# Nanobody edits at a cysteine-rich site of a bacterial metal-binding protein

A cysteine near the start of a helix, with two more in neighbouring loops, was the most distinctive residue of this site on a bacterial metal-binding protein. The binder was a nanobody (VHH), and each design applied edits to the running best. All structures and outcomes came from a structure prediction model rather than measurement, and real binding may differ.

Target sequence: MNLTKDSRPLRRSLAASLLLALAACSNAAQAATYTMFRDAGCGCCLSWAGHVEHGLEAEVASVDTDDMAALKTAKGVPQDLWSCHTMEVDGYIIEGHVPADAVAKLLRERPEGVAGLAVPGMPLGSPGMEVGEQVQPYDVIAFGPGGRSVFASYP

Starting nanobody: QVQLVESGGGLVQAGGSLRLSCAASGFISNFDAQGWYRQAPGKQRELVAAIIGLDNTYYADFVKGRFTISRGNAKNTVYLQMNSLSVEDTAVYYCATVVYDEVYHRDYDYWGQGTQVTVSS

The predicted pose of the binder on its target:
Amino acid sequence: MNLTKDSRPLRRSLAASLLLALAACSNAAQAATYTMFRDAGCGCCLSWAGHVEHGLEAEVASVDTDDMAALKTAKGVPQDLWSCHTMEVDGYIIEGHVPADAVAKLLRERPEGVAGLAVPGMPLGSPGMEVGEQVQPYDVIAFGPGGRSVFASYP
Amino acid sequence: QVQLVESGGGLVQAGGSLRLSCAASGFISNFDAQGWYRQAPGKQRELVAAIIGLDNTYYADFVKGRFTISRGNAKNTVYLQMNSLSVEDTAVYYCATVVYDEVYHRDYDYWGQGTQVTVSS
Repeated sequence: MNLTKDSRPLRRSLAASLLLALAACSNAAQAATYTMFRDAGCGCCLSWAGHVEHGLEAEVASVDTDDMAALKTAKGVPQDLWSCHTMEVDGYIIEGHVPADAVAKLLRERPEGVAGLAVPGMPLGSPGMEVGEQVQPYDVIAFGPGGRSVFASYP
Repeated sequence: QVQLVESGGGLVQAGGSLRLSCAASGFISNFDAQGWYRQAPGKQRELVAAIIGLDNTYYADFVKGRFTISRGNAKNTVYLQMNSLSVEDTAVYYCATVVYDEVYHRDYDYWGQGTQVTVSS
């Protein structure tokens, strides 16, 4: 009767499993970083960036830009859709106070013919434009080679 | 810190006009939202008008083109021109502004103490 050999191999297997679990935790993904271009002193632009950081679990780097009109033209933002800031997100252009959930939907769906999303101007109550509890209705416009469409409407 | 002081309220006959002023003690940029709110007796405070820059404006539906919000040249004063006043416009009018604080990375709301507007029939 030789029963004393059965207990030792189990401890090596348990230790190996624990080490693999720890190694897997060390590969946590880093948050994405997006670049937002703005006029210097645009506080509402920074407020909007905070909404995006929270809603997308990402970081936004703000770049003060001397000539936003030239930048928007170079990035292909139609002039009638212009707002106070322009952000690059995964090859898309986000113009103005676009809600983070609309940006998330864009990145999830990646619709054909869309170059970006815009909220023209600075509608009161849009993300970063909160003045009390009032919200002007506004549309998020998809734009690109496929033309324009309403991507989402708020509230 | 921003402190706001309203002036220009008072008693006026229906159909008359008033111009409210809001003086700020701190810097207000063209990108900061400024607005006028009102609170009538027994009612909740409601937004009347707001402005960003010189002419990016919002007006509540009840304004019906009678009021105009504007900024002064010094950017530290906001005006509300109120025309064709009716008894329903009787309220305390408050100035407010939203300022992004780059030190604390958040928006702050600042409120004035209010100015009484009374419209007699």

Residues were numbered sequentially along each chain, not by an antibody scheme.

## Y58I/Y100T

Predicted affinity fell relative to the start with Y58I/Y100T. The edits removed aromatic rings from CDR2 and CDR3, but neither this design nor the start could be placed reliably on the target, so contacts offered no explanation.

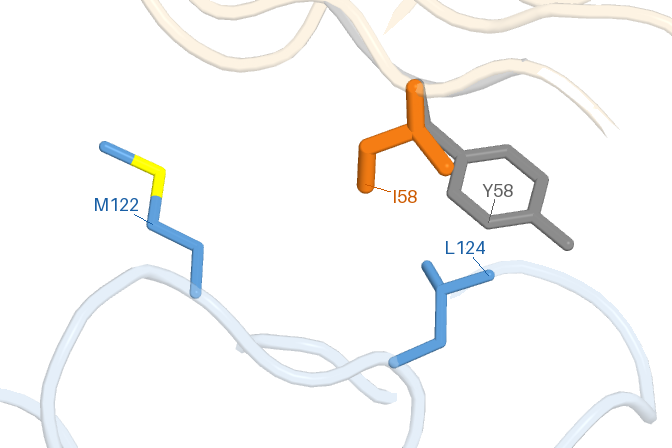
Y58I near target Met122 and Leu124, with the old binder laid onto the new pose, the old side chain gray, the new one orange and target residues blue. Here and below, any dashes link polar atoms that lie close in one sampled model; a bond that most other predictions lack is treated as absent in the text.

## F31R/E102L

F31R/E102L was predicted to be harmful. It put a positive charge in CDR1 and removed a negative one from CDR3. The binding orientation stayed uncertain, leaving the cause unknown.

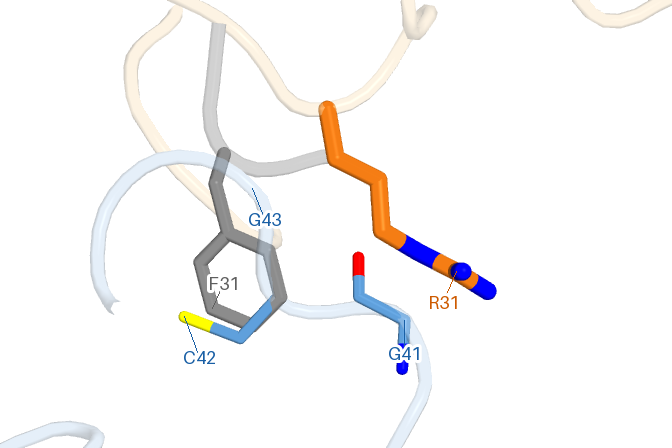
F31R near target Gly41, Cys42 and Gly43, with the old binder overlaid on the new pose.

## A50K

With A50K, predicted affinity fell. A long, charged side chain replaced a methyl group in CDR2, again without a dependable pose to interpret. The start remained the running best.

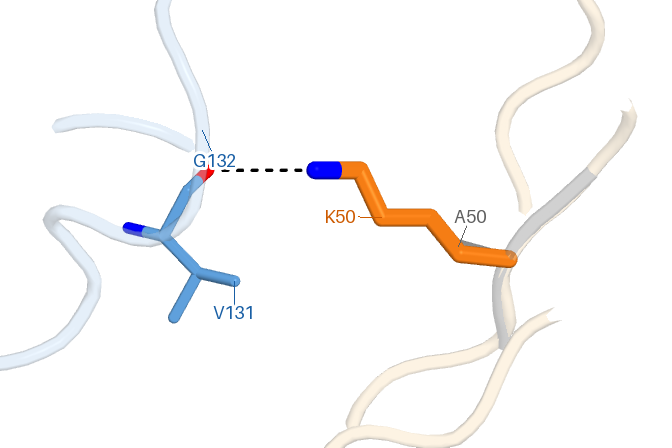
A50K near target Val131 and Gly132, with the old binder superimposed on the new pose.

## D32I

D32I, in CDR1, raised predicted affinity sharply. Whereas binder Asp32 had no reliable placement, Ile32 rested against target Gly43 and Cys44 in the helix. Glycine and cysteine offer little to compensate a buried charge, so a nonpolar side chain probably suited this surface better than a carboxylate. This design became the running best.

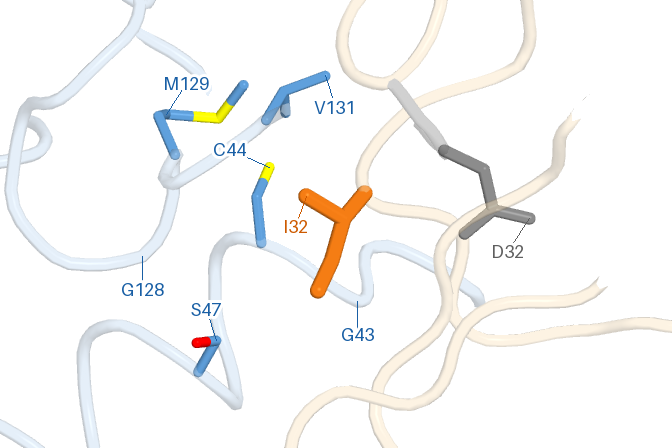
D32I among target Gly43, Cys44, Ser47, Gly128, Met129 and Val131.

## F31I

The neighbouring CDR1 edit F31I was predicted to be harmful. The backbone of binder Phe31 had hydrogen-bonded to the backbones of target Gly41, Gly43 and Cys44, which Ile31 only grazed. Binder Asn30 also lost its hydrogen bond to target Arg38, and binder Leu54 its packing against target Asp39. A side chain branched near the backbone may have shifted the loop in this background, and Phe31 was retained.

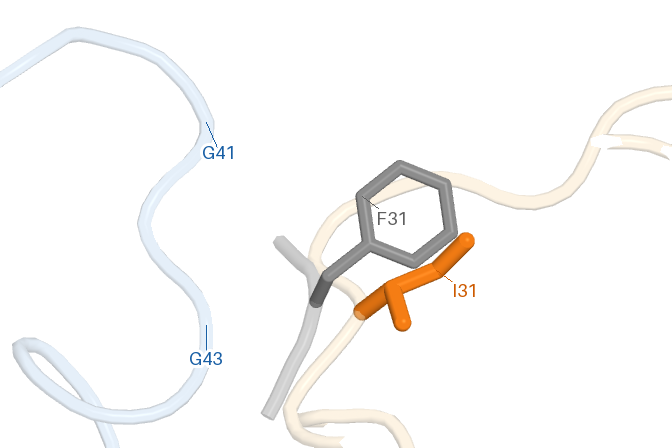
F31I beside target Gly41 and Gly43.

## I52V/Y100W

Predicted affinity dropped with I52V/Y100W. In CDR2, Val52 kept the contacts of Ile52 with target Leu124 and Met129 but exchanged Met122 for Val131. In CDR3, Trp100 covered target Gly43, Leu46 and Ser47, as Tyr100 had. Binder Asn56 gained a hydrogen bond to the backbone of target Met122, while binder Leu54 left target Asp39. The effects of the two edits could not be separated, and neither was kept.

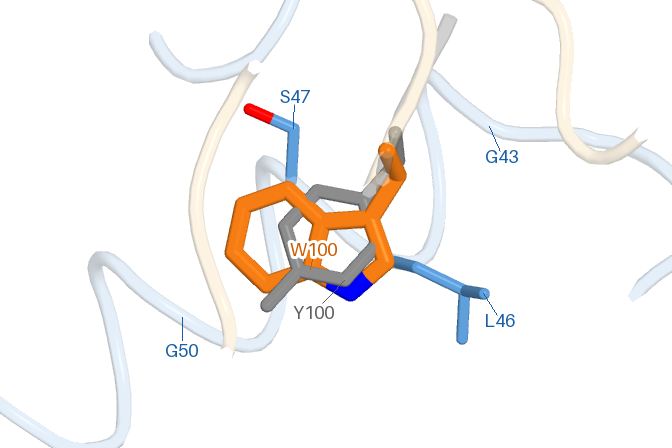
Y100W beside target Gly43, Leu46, Ser47 and Gly50.

## F31V

F31V lowered predicted affinity. Binder Val31 preserved the backbone hydrogen bond to target Gly43, but not those to Gly41 and Cys44. The contacts of binder Asn30 with target Arg38 and binder Leu54 with target Asp39 disappeared again. The resemblance to F31I suggested a similar disturbance of CDR1, and the edit was dropped.

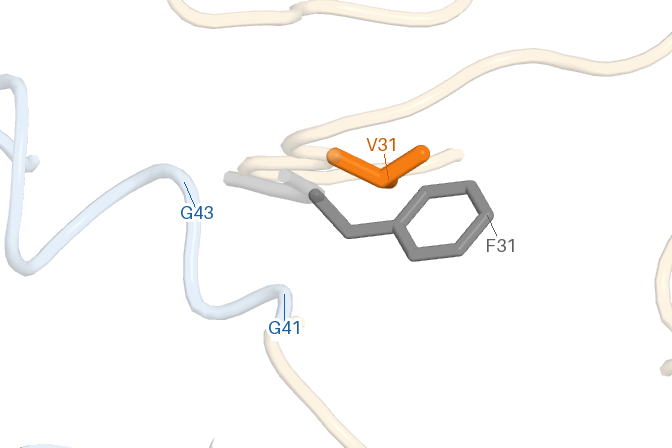
F31V beside target Gly41 and Gly43.

## L54N

L54N, in CDR2, was predicted to be harmless, though it brought no gain. Binder Leu54 had lain against target Asp39, whereas the polar Asn54 merely brushed target Met122. The leucine contact therefore seemed to contribute little, as might be expected beside a charged residue. The running best was unchanged.

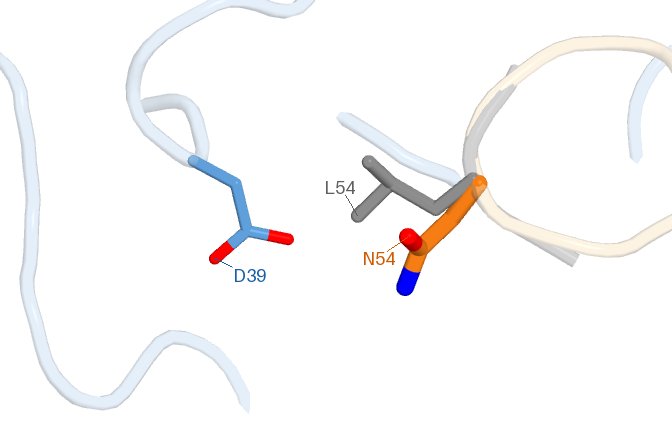
L54N near target Asp39.

## I32K

With I32K, predicted affinity fell steeply. Binder Lys32 still touched target Gly43 and Cys44, and it added packing and a hydrogen bond with Ser47, a hydrogen bond to the Gly128 backbone and a salt bridge with Glu130. However, binder Phe31 lost its backbone bond to target Cys44, and binder Tyr58 lost both packing and hydrogen bonding with target Gln134.

The new polar contacts probably failed to repay these losses and the cost of stripping water from lysine. Since aspartate had also fared far worse than isoleucine, charge of either sign appeared ill suited here. Ile32 stayed.

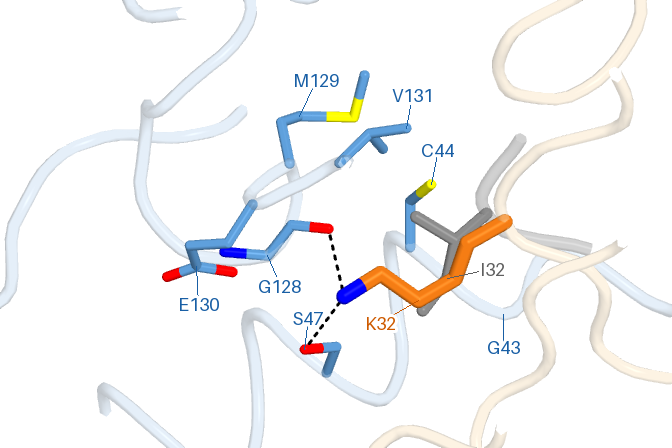
I32K among target Gly43, Cys44, Ser47, Gly128 and Glu130.

## N30H/G53I

N30H/G53I left predicted affinity about level. In CDR1, His30 kept the packing of Asn30 against target Leu46 but lost the hydrogen bonds to Arg38 and the Gly41 backbone. In CDR2, Gly53 had scarcely reached target Cys44 and Met122, whereas Ile53 pressed against Cys42 and Met122.

Binder Tyr58 gained contact with target Gln136, while binder Ile52, Leu54 and Asn56 lost packing with target Leu124, Asp39 and Met122, respectively. Gains and losses may have cancelled, and neither edit was carried forward.

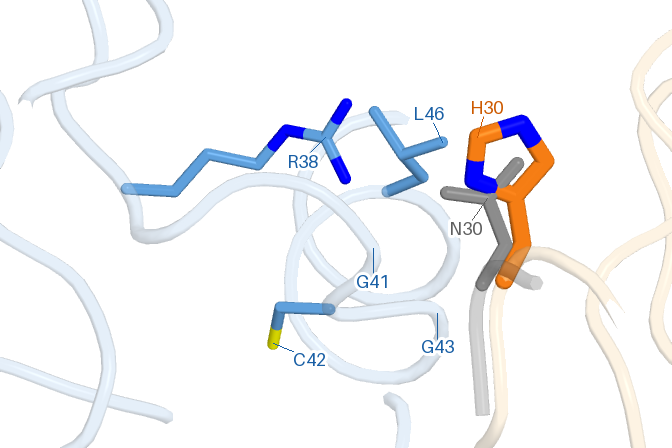
N30H near target Arg38, Gly41, Cys42, Gly43 and Leu46.

## D107H

The CDR3 edit D107H was predicted to be harmful. Binder Asp107 had hydrogen-bonded to target Ser47 while lying near the like charge of Glu130. His107 kept that bond, packed against target Glu130 and hydrogen-bonded to its backbone. These apparently favorable changes did not explain the outcome, and Asp107 was retained.

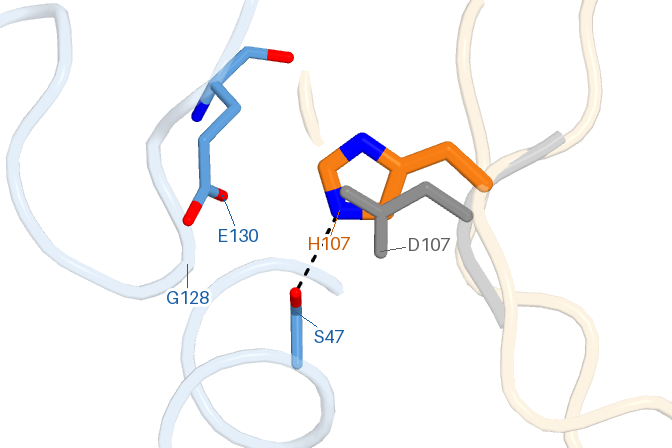
D107H beside target Ser47, Gly128 and Glu130.

## G53H

Predicted affinity rose with G53H. Where binder Gly53 had made only glancing contact, the histidine ring settled against target Cys42 and Met122. Filling this space probably outweighed the losses elsewhere: the backbone bond from binder Phe31 to target Cys44, and the packing of binder Ile52 and Leu54 against target Leu124 and Asp39. Isoleucine had reached the same partners without a net gain, but only alongside N30H. The running best now carried D32I/G53H.

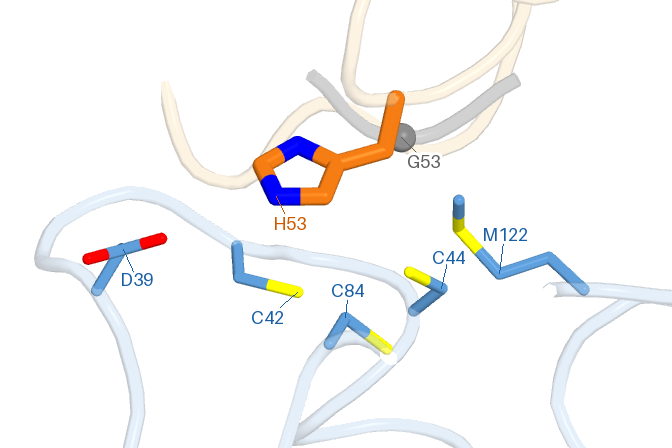
G53H among target Asp39, Cys42, Cys44, Cys84 and Met122.

## N30S

N30S made little difference to predicted affinity. Binder Asn30 had hydrogen-bonded to target Arg38 and leaned on Leu46, while the shorter Ser30 only skimmed target Gly41, Gly43 and Leu46. Those asparagine contacts thus appeared dispensable, although the running best kept Asn30.

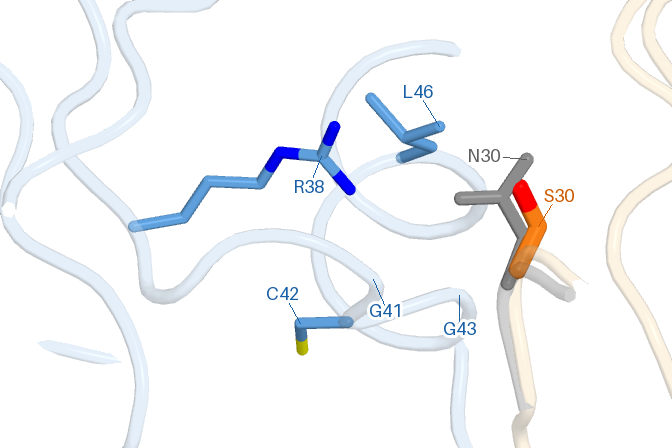
N30S near target Arg38, Gly41, Gly43 and Leu46.

## I32P/H53F

I32P/H53F was predicted to be very harmful. Binder Pro32 gave up the packing against target Gly43 and Cys44 and found no stable replacement. Binder Phe53 kept target Cys42 but traded Met122 for Asp39 and Gly41, and binder Tyr58 lost its packing with target Gln134. Proline restricts the backbone and may have distorted CDR1, but its share of the decline was not isolated. Both edits were discarded.

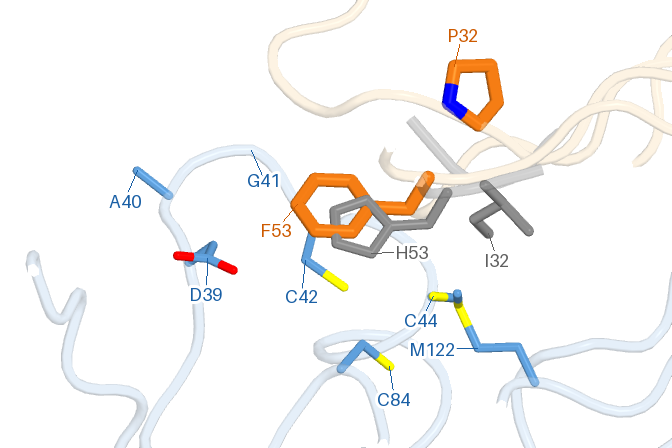
I32P/H53F near target Asp39, Gly41, Cys42, Cys44, Cys84 and Met122.

## F31I/I52Y

F31I/I52Y was predicted to be helpful. In CDR2, Tyr52 kept the contacts of Ile52 with target Met122 and Met129 and also reached Leu124. In CDR1, Ile31 held the backbone bond to target Gly43 but lost that to Gly41. Binder Asn30 lost its bond to target Arg38, and binder Tyr100 its packing against target Gly43.

An aromatic ring plausibly suited the methionine and leucine patch, and F31I alone had earlier been predicted to be harmful. That comparison preceded G53H, however, and I52Y was never tried alone, so the gain belonged to the pair. Both edits joined the running best.

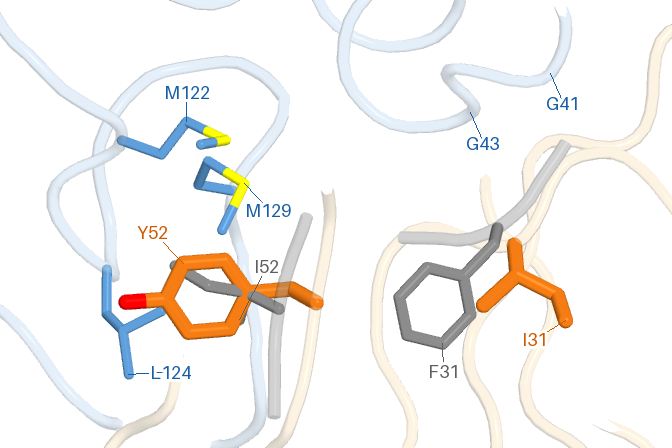
F31I/I52Y beside target Gly41, Gly43, Met122, Leu124 and Met129.

## F31I/D32I/I52Y/G53H

The best design overall combined these four edits. Its predicted affinity was far above that of the start, and its interface was modelled with confidence.

Final nanobody: QVQLVESGGGLVQAGGSLRLSCAASGFISNIIAQGWYRQAPGKQRELVAAIYHLDNTYYADFVKGRFTISRGNAKNTVYLQMNSLSVEDTAVYYCATVVYDEVYHRDYDYWGQGTQVTVSS

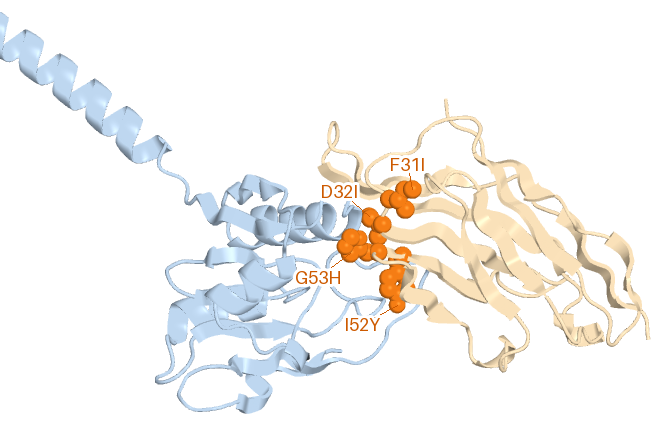
The whole final complex, with the target pale blue, the binder pale orange and the side chains of F31I/D32I/I52Y/G53H as orange spheres.

The predictions most clearly favored a nonpolar isoleucine at binder position 32, against target Gly43, Cys44 and Ser47. At binder position 53 they preferred histidine to glycine, and in the final complex its ring contacted target Asp39, Cys42, Cys84 and Met122 and hydrogen-bonded to Asp39. Aromatic Tyr52 on the binder, spanning target Met122, Leu124 and Met129, was favored together with binder Ile31, whose backbone bonded to target Gly43.

Unchanged residues completed the interface. Binder Tyr100 and Glu102 lay against target Leu46, and binder Asp107, preferred over histidine, hydrogen-bonded to target Ser47. Along the target's loop, binder Ala33 met Val131, while the binder's framework Tyr37 and CDR2 Tyr58 supplied both packing and hydrogen bonds to target Gly132 and Gln134, respectively. Binder positions 30 and 54 tolerated the alternatives tried.

The predictions disfavored aspartate or lysine at binder position 32, the pairs I32P/H53F and I52V/Y100W, and isoleucine or valine as a lone edit at position 31. Overall, they favored close, largely uncharged packing over the target's cysteines and methionines, and extra polar contacts did not by themselves raise predicted affinity.